Nanobody design against a Microbacterium glutaredoxin domain-containing protein

The target is a glutaredoxin domain-containing protein from Microbacterium.

Target sequence: MSVVTVWTKPGCGPCAAVKTALTAAKVPFVERDLSAPDAAEDLKRFQRRGLASTPITEYSVKAVPGLLPSEIGEVIDLWRSDHHVEQT

Starting nanobody, numbered sequentially along the chain: QVQLQESGGGLVQTGGSLRLSCKASGRIISIIFSAWSRQAPGKQREFVASILWSDGSTYYSGSVKGRFTVSRDNAKETVYLQMNDLKPEDSAVYYCAALILYEDGGSPEYGHYWGRGTQVTVSS

Modelled complex:
């Protein structure tokens, strides 16, 4: 996959913090509802990895749960390394 | 670079209170969001609380909701964790982490950082 996905649920307050962090880091992302019927297989694949709660931030082989800045930062770093995003 | 430094840990009796601080230092443009996590011996690190710096929105794990309050002071670039009604199961090393936009050579850069932790011990 070539874009970061933020997996959310309706009423997920913490999901807003992840979206704000990605926006501030200028990392494009899409939002997907993990409770939607068309996400049933995604929910199962995350559950097999022990990832049962939103938010989940995913890019390439890396998916991290929750609101730990260091883990979200690792996803951002991986995306930037693939896309050669330079500040100067 | 940016550094985070926790303080305020210690020994307290069940039912007591502590206030932890996490000060960010360096050439900071903005702190985007901060989180507290904790790790007790033999357990995995767990999320405790977070705060979005732009609007002050807060989020808590179920185990601490109603007892802990996270807040920030923009002028001091410090995040706090007020811990009330402490229980023995709250004993852990508490870690502060943040996503921060900082200045590097005149250009804004994004980074993620965490401190070395502060011990909280709640006796019965």
């Amino acid at each position: 996959m070539s874009v970061v996905t933020v997996w959310t649920k309706p009423g997920c307050g913490p999901c807003a913090a992840v979206k704000t962090a990605l926006t501030a880091a200028k990392v494009p992302f899409v939002e997907r509802d993990l409770s939607a019927p068309d996400a049933a297989e995604d929910l199962k694949r995350f559950q097999r990895r022990g990832l049962a709660s939103t938010p989940i931030t995913e890019y390439s082989v890396k998916a991290v749960p929750g609101l730990l800045p260091s883990e979200i930062g690792e996803v951002i770093d991986l995306w930037r390394s693939d896309h050669h995003v330079e500040q100067t | 670079q940016v550094q985070l430094q926790e303080s305020g840990g210690g020994l307290v009796q069940t039912g007591g209170s502590l206030r932890l601080s996490c000060k960010a230092s360096g050439r900071i443009i903005s702190i985007i969001f901060s989180a507290w996590s904790r790790q007790a011996p033999g357990k995995q690190r767990e999320f405790v609380a977070s705060i979005l710096w732009s609007d002050g929105s807060t989020y808590y794990s179920g185990s601490v909701k109603g007892r802990f309050t996270v807040s920030r002071d923009n002028a001091k670039e410090t995040v706090y964790l007020q811990m009330n009604d402490l229980k023995p199961e709250d004993s852990a090393v508490y870690y502060c982490a943040a996503l921060i936009l900082y200045e590097d050579g005149g250009s804004p850069e994004y980074g993620h950082y965490w401190g070395r932790g502060t011990q909280v011990t709640v006796s019965s």

All structures and binding outcomes here come from prediction, and none has been measured.

1. Y59R may render the binder less potent than the starting design, which is the first baseline, according to the prediction. Tyr59 in CDR2 lies against target Gly13, Pro14, Ala17 and Leu67 and hydrogen-bonds to the Gly13 backbone. With arginine, the binder cannot be placed reliably. A flexible, charged chain probably covers this largely nonpolar patch less well than a ring.

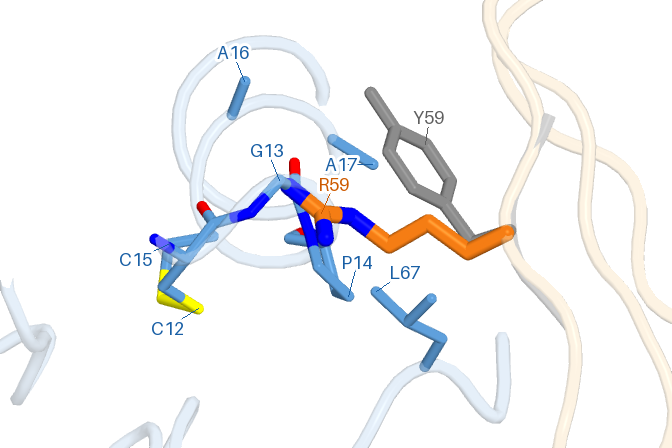
Y59R laid onto the baseline pose, with the old side chain gray, the new one orange and target residues, including Gly13, Pro14, Ala17 and Leu67, blue. Throughout, dashed lines are the polar contacts of just the one model drawn; the discussion ignores those that don't recur across predictions.

2. Under A97F, the interface is predicted to become weaker. Ala97 in CDR3 rests its methyl group on target Pro69, whereas the mutant has no dependable binding position. A rigid phenyl ring may be too bulky for this spot, and the baseline stands.

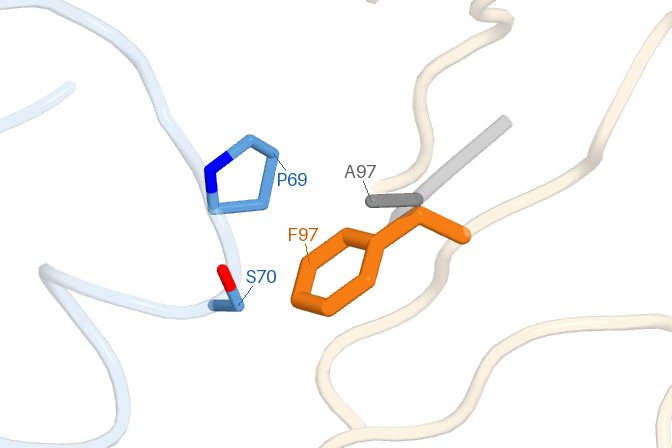
A97F beside target Pro69 and Ser70.

3. Predicted affinity after F33Y/H112F is reduced. Phe33 in CDR1 contacts target Leu67 and Pro69, while His112 in CDR3 meets target Ser70 and Gly73 and hydrogen-bonds to Asp77. The mutant's placement is uncertain. Tyrosine brings a hydroxyl to a nonpolar contact, and phenylalanine cannot form histidine's hydrogen bond, so either could be responsible. Neither is kept.

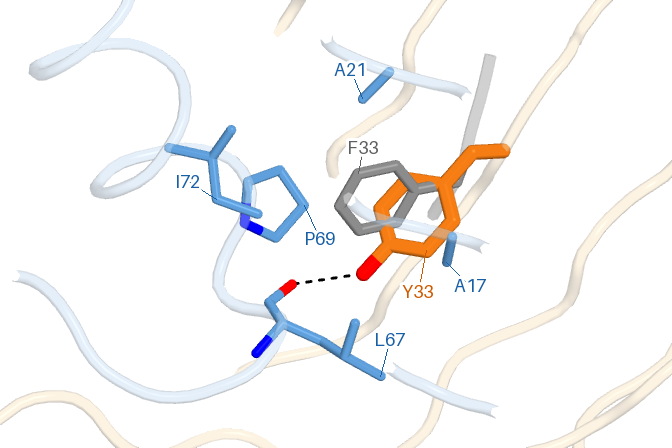
F33Y with target Ala17, Ala21, Leu67, Pro69 and Ile72.

4. Here Y110V raises predicted binding. Tyr110 in CDR3 lies across target Ala25, Gly73 and Ile76, while valine sits against Ala24 and Ala25. A compact hydrophobic group may fit these helical alanines more easily. Although framework Phe47 loses its contact with target Leu67, this mutant becomes the baseline.

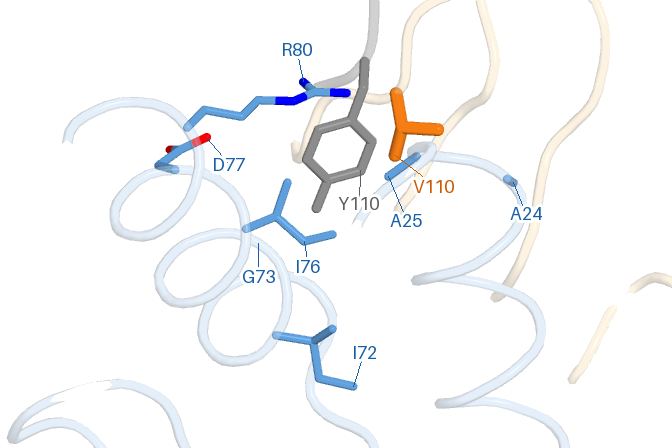
Y110V with target residues including Ala24, Ala25, Gly73 and Ile76.

5. Introduce Y59S and the prediction is a decline in binding. In the current baseline, binder Tyr59 covers target Pro14 and Leu67; with serine, no reliable complex emerges. Serine retains a hydroxyl but lacks the ring's reach and surface, which again suggests that the ring matters. The replacement is dropped.

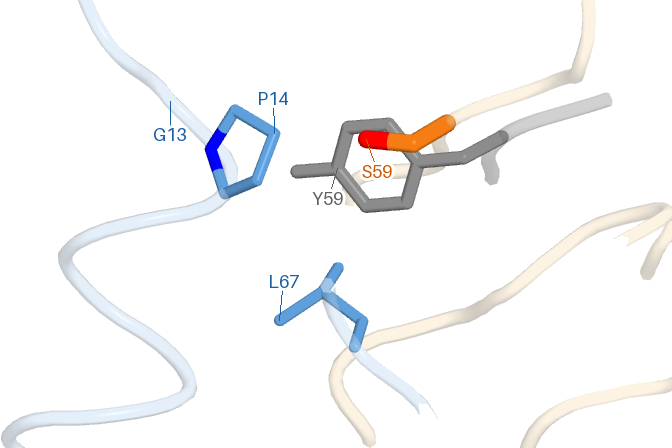
Y59S beside target Gly13, Pro14 and Leu67.

6. Where S50T is made, modelled affinity is roughly preserved. Ser50 in CDR2 only grazes target Leu67, and threonine, with its extra methyl group, makes fuller contact. That small addition of nonpolar surface brings no clear benefit, so Ser50 stays.

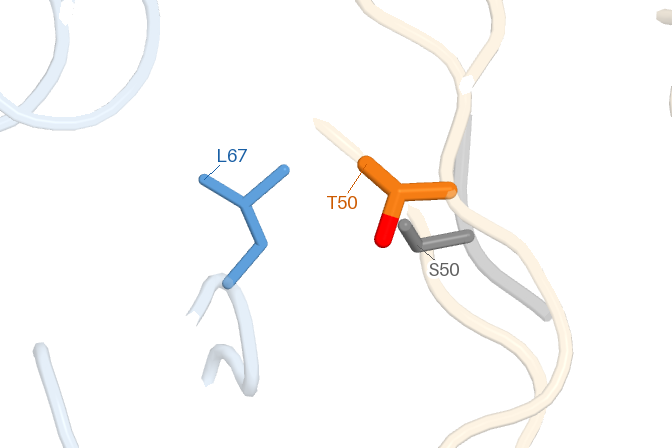
S50T next to target Leu67.

7. A97V is predicted to leave the binder about as potent as the baseline. Valine keeps alanine's contact with target Pro69 and also reaches Ser70. Elsewhere, binder Phe47 regains target Leu67, and binder Tyr59 regains target Ala17. There seems to be room for a modestly larger side chain, but the mutant is not carried forward.

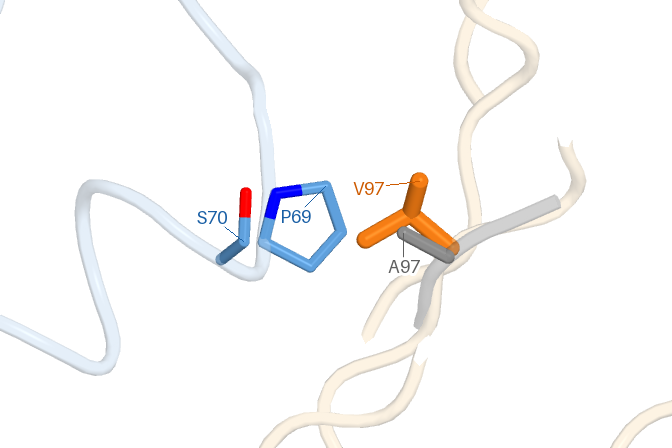
A97V with target Pro69 and Ser70.

8. Under Y59F/A97E, the interface is expected to become stronger. Binder Phe59 covers target Gly13 and Ala17 as well as the Pro14 and Leu67 that tyrosine touches. Binder Glu97 keeps target Pro69, adds Leu68, and hydrogen-bonds to both the backbone and side chain of Ser70. Framework Phe47 also returns to target Leu67. Better ring seating and a carboxylate anchored at the start of a helix are both plausible causes, though neither replacement is tested alone. Both enter the baseline.

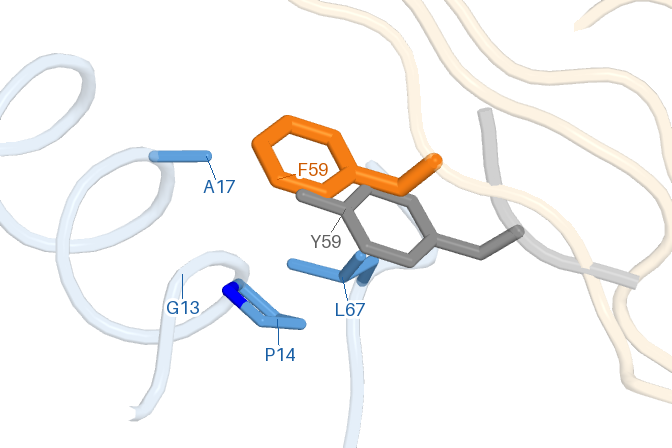
Y59F against target Gly13, Pro14, Ala17 and Leu67.

9. Computed affinity after L52F is essentially unchanged. Leu52 in CDR2 touches target Thr20, and phenylalanine extends to Ala17. Binder Phe33 trades target Ile72 for Leu68, binder Leu99 gains target Ala21, and binder Phe59 loses target Leu67. These gains and losses may cancel, and Leu52 remains.

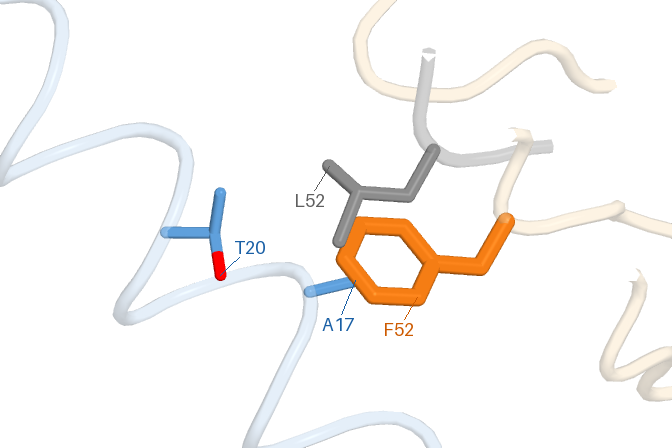
L52F beside target Ala17 and Thr20.

10. Here L52I/S54P/E97L/E109M keeps predicted binding about steady. In CDR2, Ile52 adds target Ala17, and Pro54 meets target Thr20 more fully than serine does. In CDR3, Leu97 retains target Pro69 but gives up Leu68 and the hydrogen bonds to Ser70. Binder Met109 removes a negative charge near target Glu86 and brushes Arg80. Neighbouring contacts also shift, with framework Phe47 leaving target Leu67. Added packing and reduced repulsion may offset the lost bonds, but none of these replacements is kept.

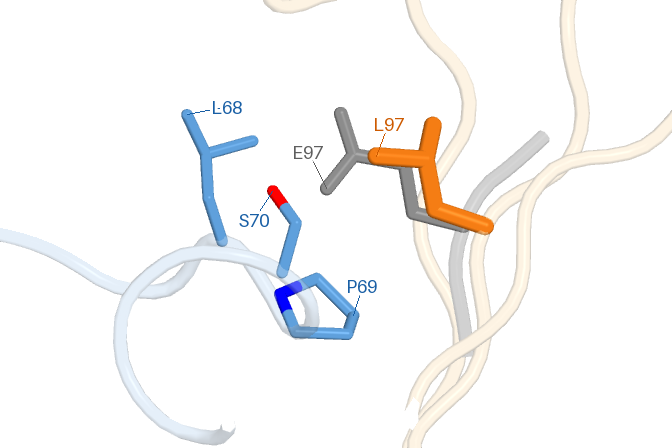
E97L with target Leu68, Pro69 and Ser70.

11. Introduce S107Y and the result is an improvement in predicted binding. Neither serine nor tyrosine at this CDR3 position holds a consistent contact with the target, and binder Phe33 loses target Ala17. The contacts do not explain the gain. Tyr107 joins the baseline.

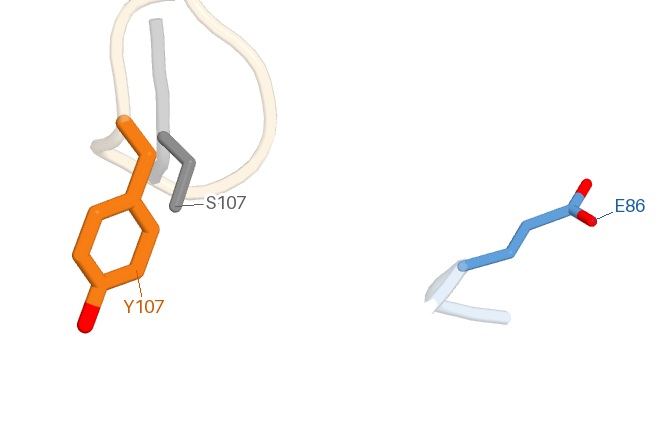
S107Y shown with target Glu86.

12. Where F33L is made, predicted affinity climbs sharply. Binder Phe33 touches target Leu67, Pro69 and Ile72, while leucine keeps only Pro69. Binder Tyr107 now reaches target Gln87. The smaller, more adaptable side chain may relieve crowding and let the surrounding loops settle, although the contacts alone do not account for so large a gain. Leu33 is carried forward.

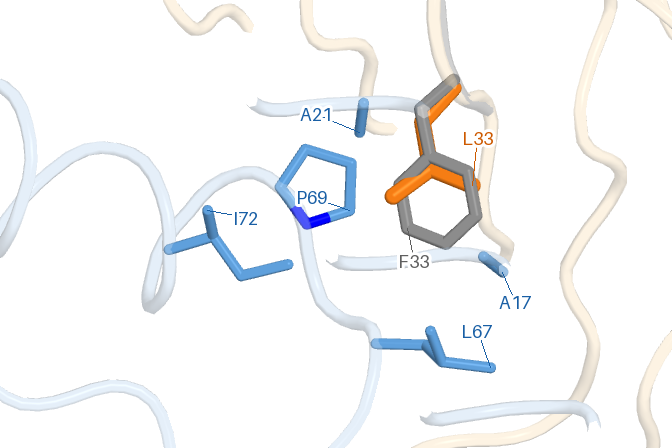
F33L among target Ala17, Ala21, Leu67, Pro69 and Ile72.

13. S30R is expected to leave the binder about as potent as the baseline. Neither Ser30 nor Arg30 in CDR1 engages the target consistently, so the added length and charge apparently find no partner in this setting. The baseline is unchanged.

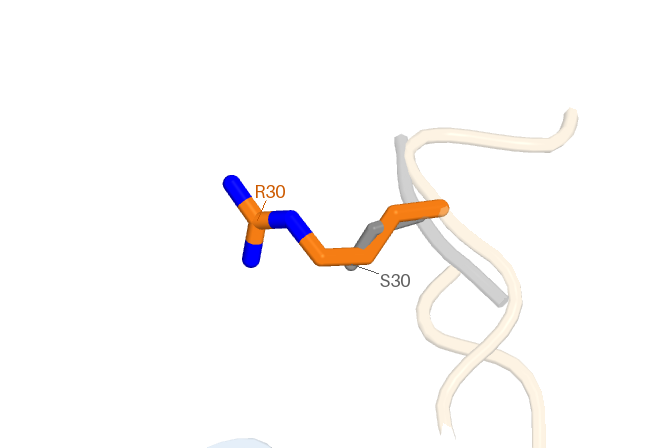
S30R, with no target residue near enough to be drawn.

14. Under S30R/I32T/S54Q/A98S, the modelled interface becomes stronger. Binder Arg30 now lies on target Ala24 and hydrogen-bonds to its backbone, while binder Thr32 keeps isoleucine's contacts with target Ala21, Ala24 and Ala25. Gln54 in CDR2 settles on target Thr20, which serine only skims, and Ser98 in CDR3, like alanine, hardly reaches target Pro69. Binder Leu52 gains target Ala21, and binder Leu101 gains target Ala25 and Lys26. Since S30R alone is neutral, the gain presumably needs at least one of its companions. All four pass into the baseline.

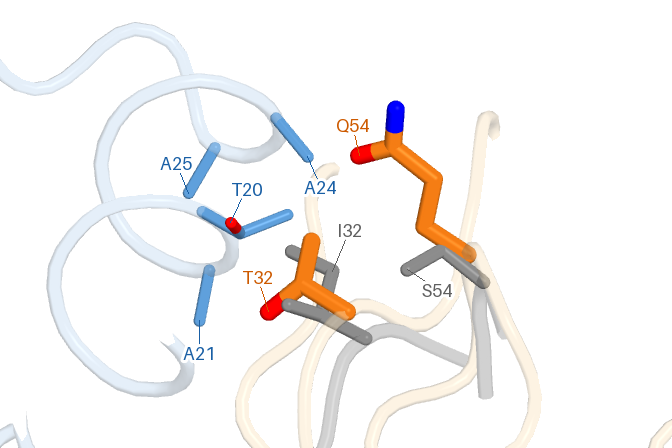
I32T/S54Q alongside target Thr20, Ala21, Ala24 and Ala25.

15. Expected affinity after F59W is about the same. Tryptophan covers target Gly13, Pro14, Ala17 and Leu67, just as phenylalanine does. The patch appears to accept a larger aromatic group without rewarding it, so binder Phe59 stays.

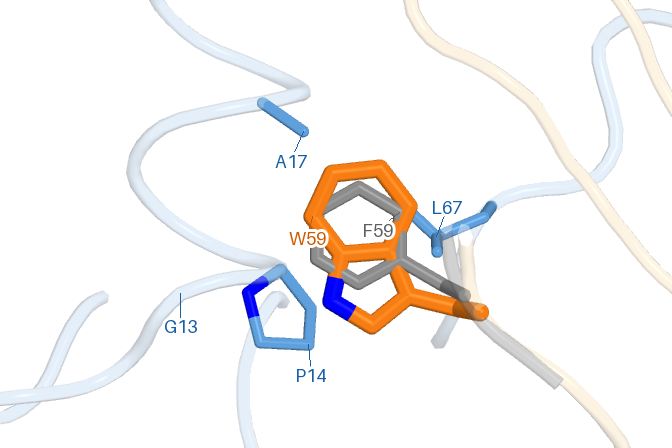
F59W against target Gly13, Pro14, Ala17 and Leu67.

16. Here V110N lowers predicted binding. Binder Val110 by now nestles among target Ala25, Val27, Ile76 and Arg80, with a hydrogen bond from its own backbone to Arg80. Asparagine holds no lasting contact. Its polar amide is probably ill suited to this mostly hydrophobic site, and valine is retained.

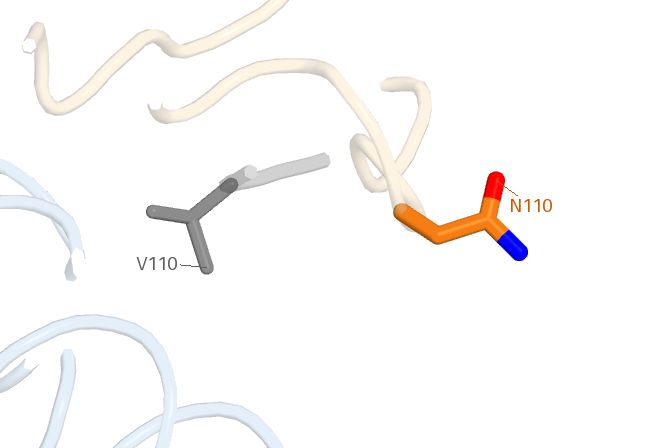
V110N with the baseline binder laid onto the mutant pose and no target residue close enough to draw.

17. Introduce T32L/A35W/Y102P/Y107F and predicted binding declines steeply. In the baseline, binder Thr32 lies on target Ala21, Ala24 and Ala25, and binder Ala35 on target Pro69. In CDR3, Tyr102 grazes target Arg80 and Tyr107 has no stable partner. The mutant yields no trustworthy bound arrangement. Tryptophan could crowd target Pro69, or proline could distort CDR3, but the effects cannot be separated. The baseline stands.

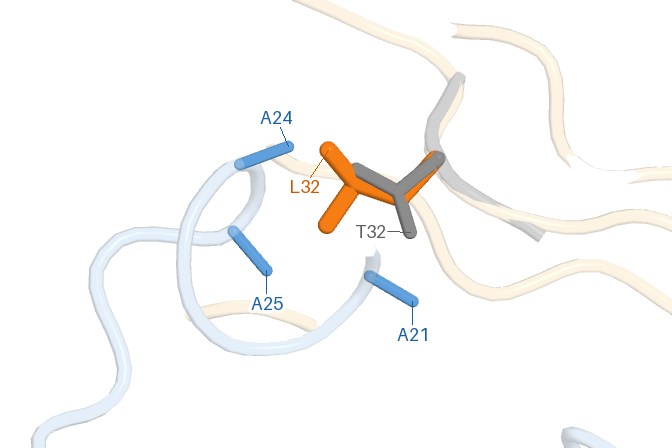
T32L laid onto the baseline pose, with target Ala21, Ala24 and Ala25.

The best design is mutant 14, which carries S30R/I32T/F33L/S54Q/Y59F/A97E/A98S/S107Y/Y110V. Its interface is modelled with confidence, and it is predicted to bind far better than the starting design.

Final sequence: QVQLQESGGGLVQTGGSLRLSCKASGRIIRITLSAWSRQAPGKQREFVASILWQDGSTFYSGSVKGRFTVSRDNAKETVYLQMNDLKPEDSAVYYCESLILYEDGGYPEVGHYWGRGTQVTVSS

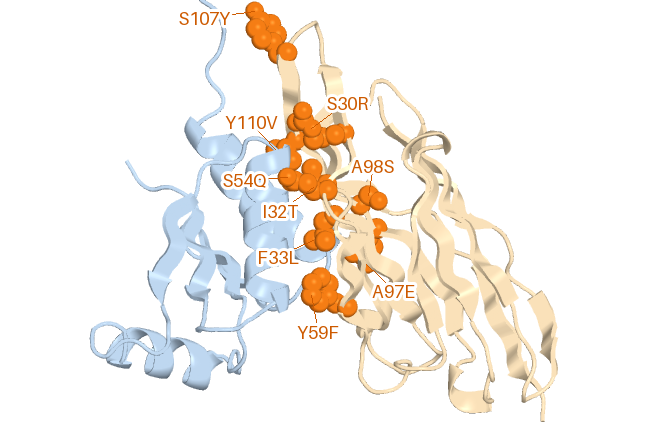
The final complex, with the target pale blue, the binder pale orange and side chains that differ from the start as orange spheres.

Against this target, the predictions favor closely fitted nonpolar side chains over added bulk. The clearest cases are leucine at binder position 33, facing target Ala21 and Pro69, and valine at 110, among target Ala25, Val27 and Ile76. Each outperforms a larger aromatic residue as a single replacement. Binder position 59, by contrast, favors an aromatic ring over target Gly13, Pro14, Ala17 and Leu67, with phenylalanine and tryptophan about equal.

Polar contacts surround this core in the best model. Binder Glu97 hydrogen-bonds to target Ser70, binder His112 to target Asp77, and binder Arg30 to the target Ala24 backbone, while binder Glu109 forms a salt bridge with target Arg80. The individual worth of these contacts is not established. Tyrosine at binder position 107 is also favored, for no evident structural reason.

On the binder, the predictions argue against arginine or serine at 59, phenylalanine at 97 and asparagine at 110. Keeping Ala35 small and retaining His112 seem prudent, though that evidence comes only from combined replacements. Extra contact alone, as with S50T, A97V or L52F, does not ensure better predicted binding.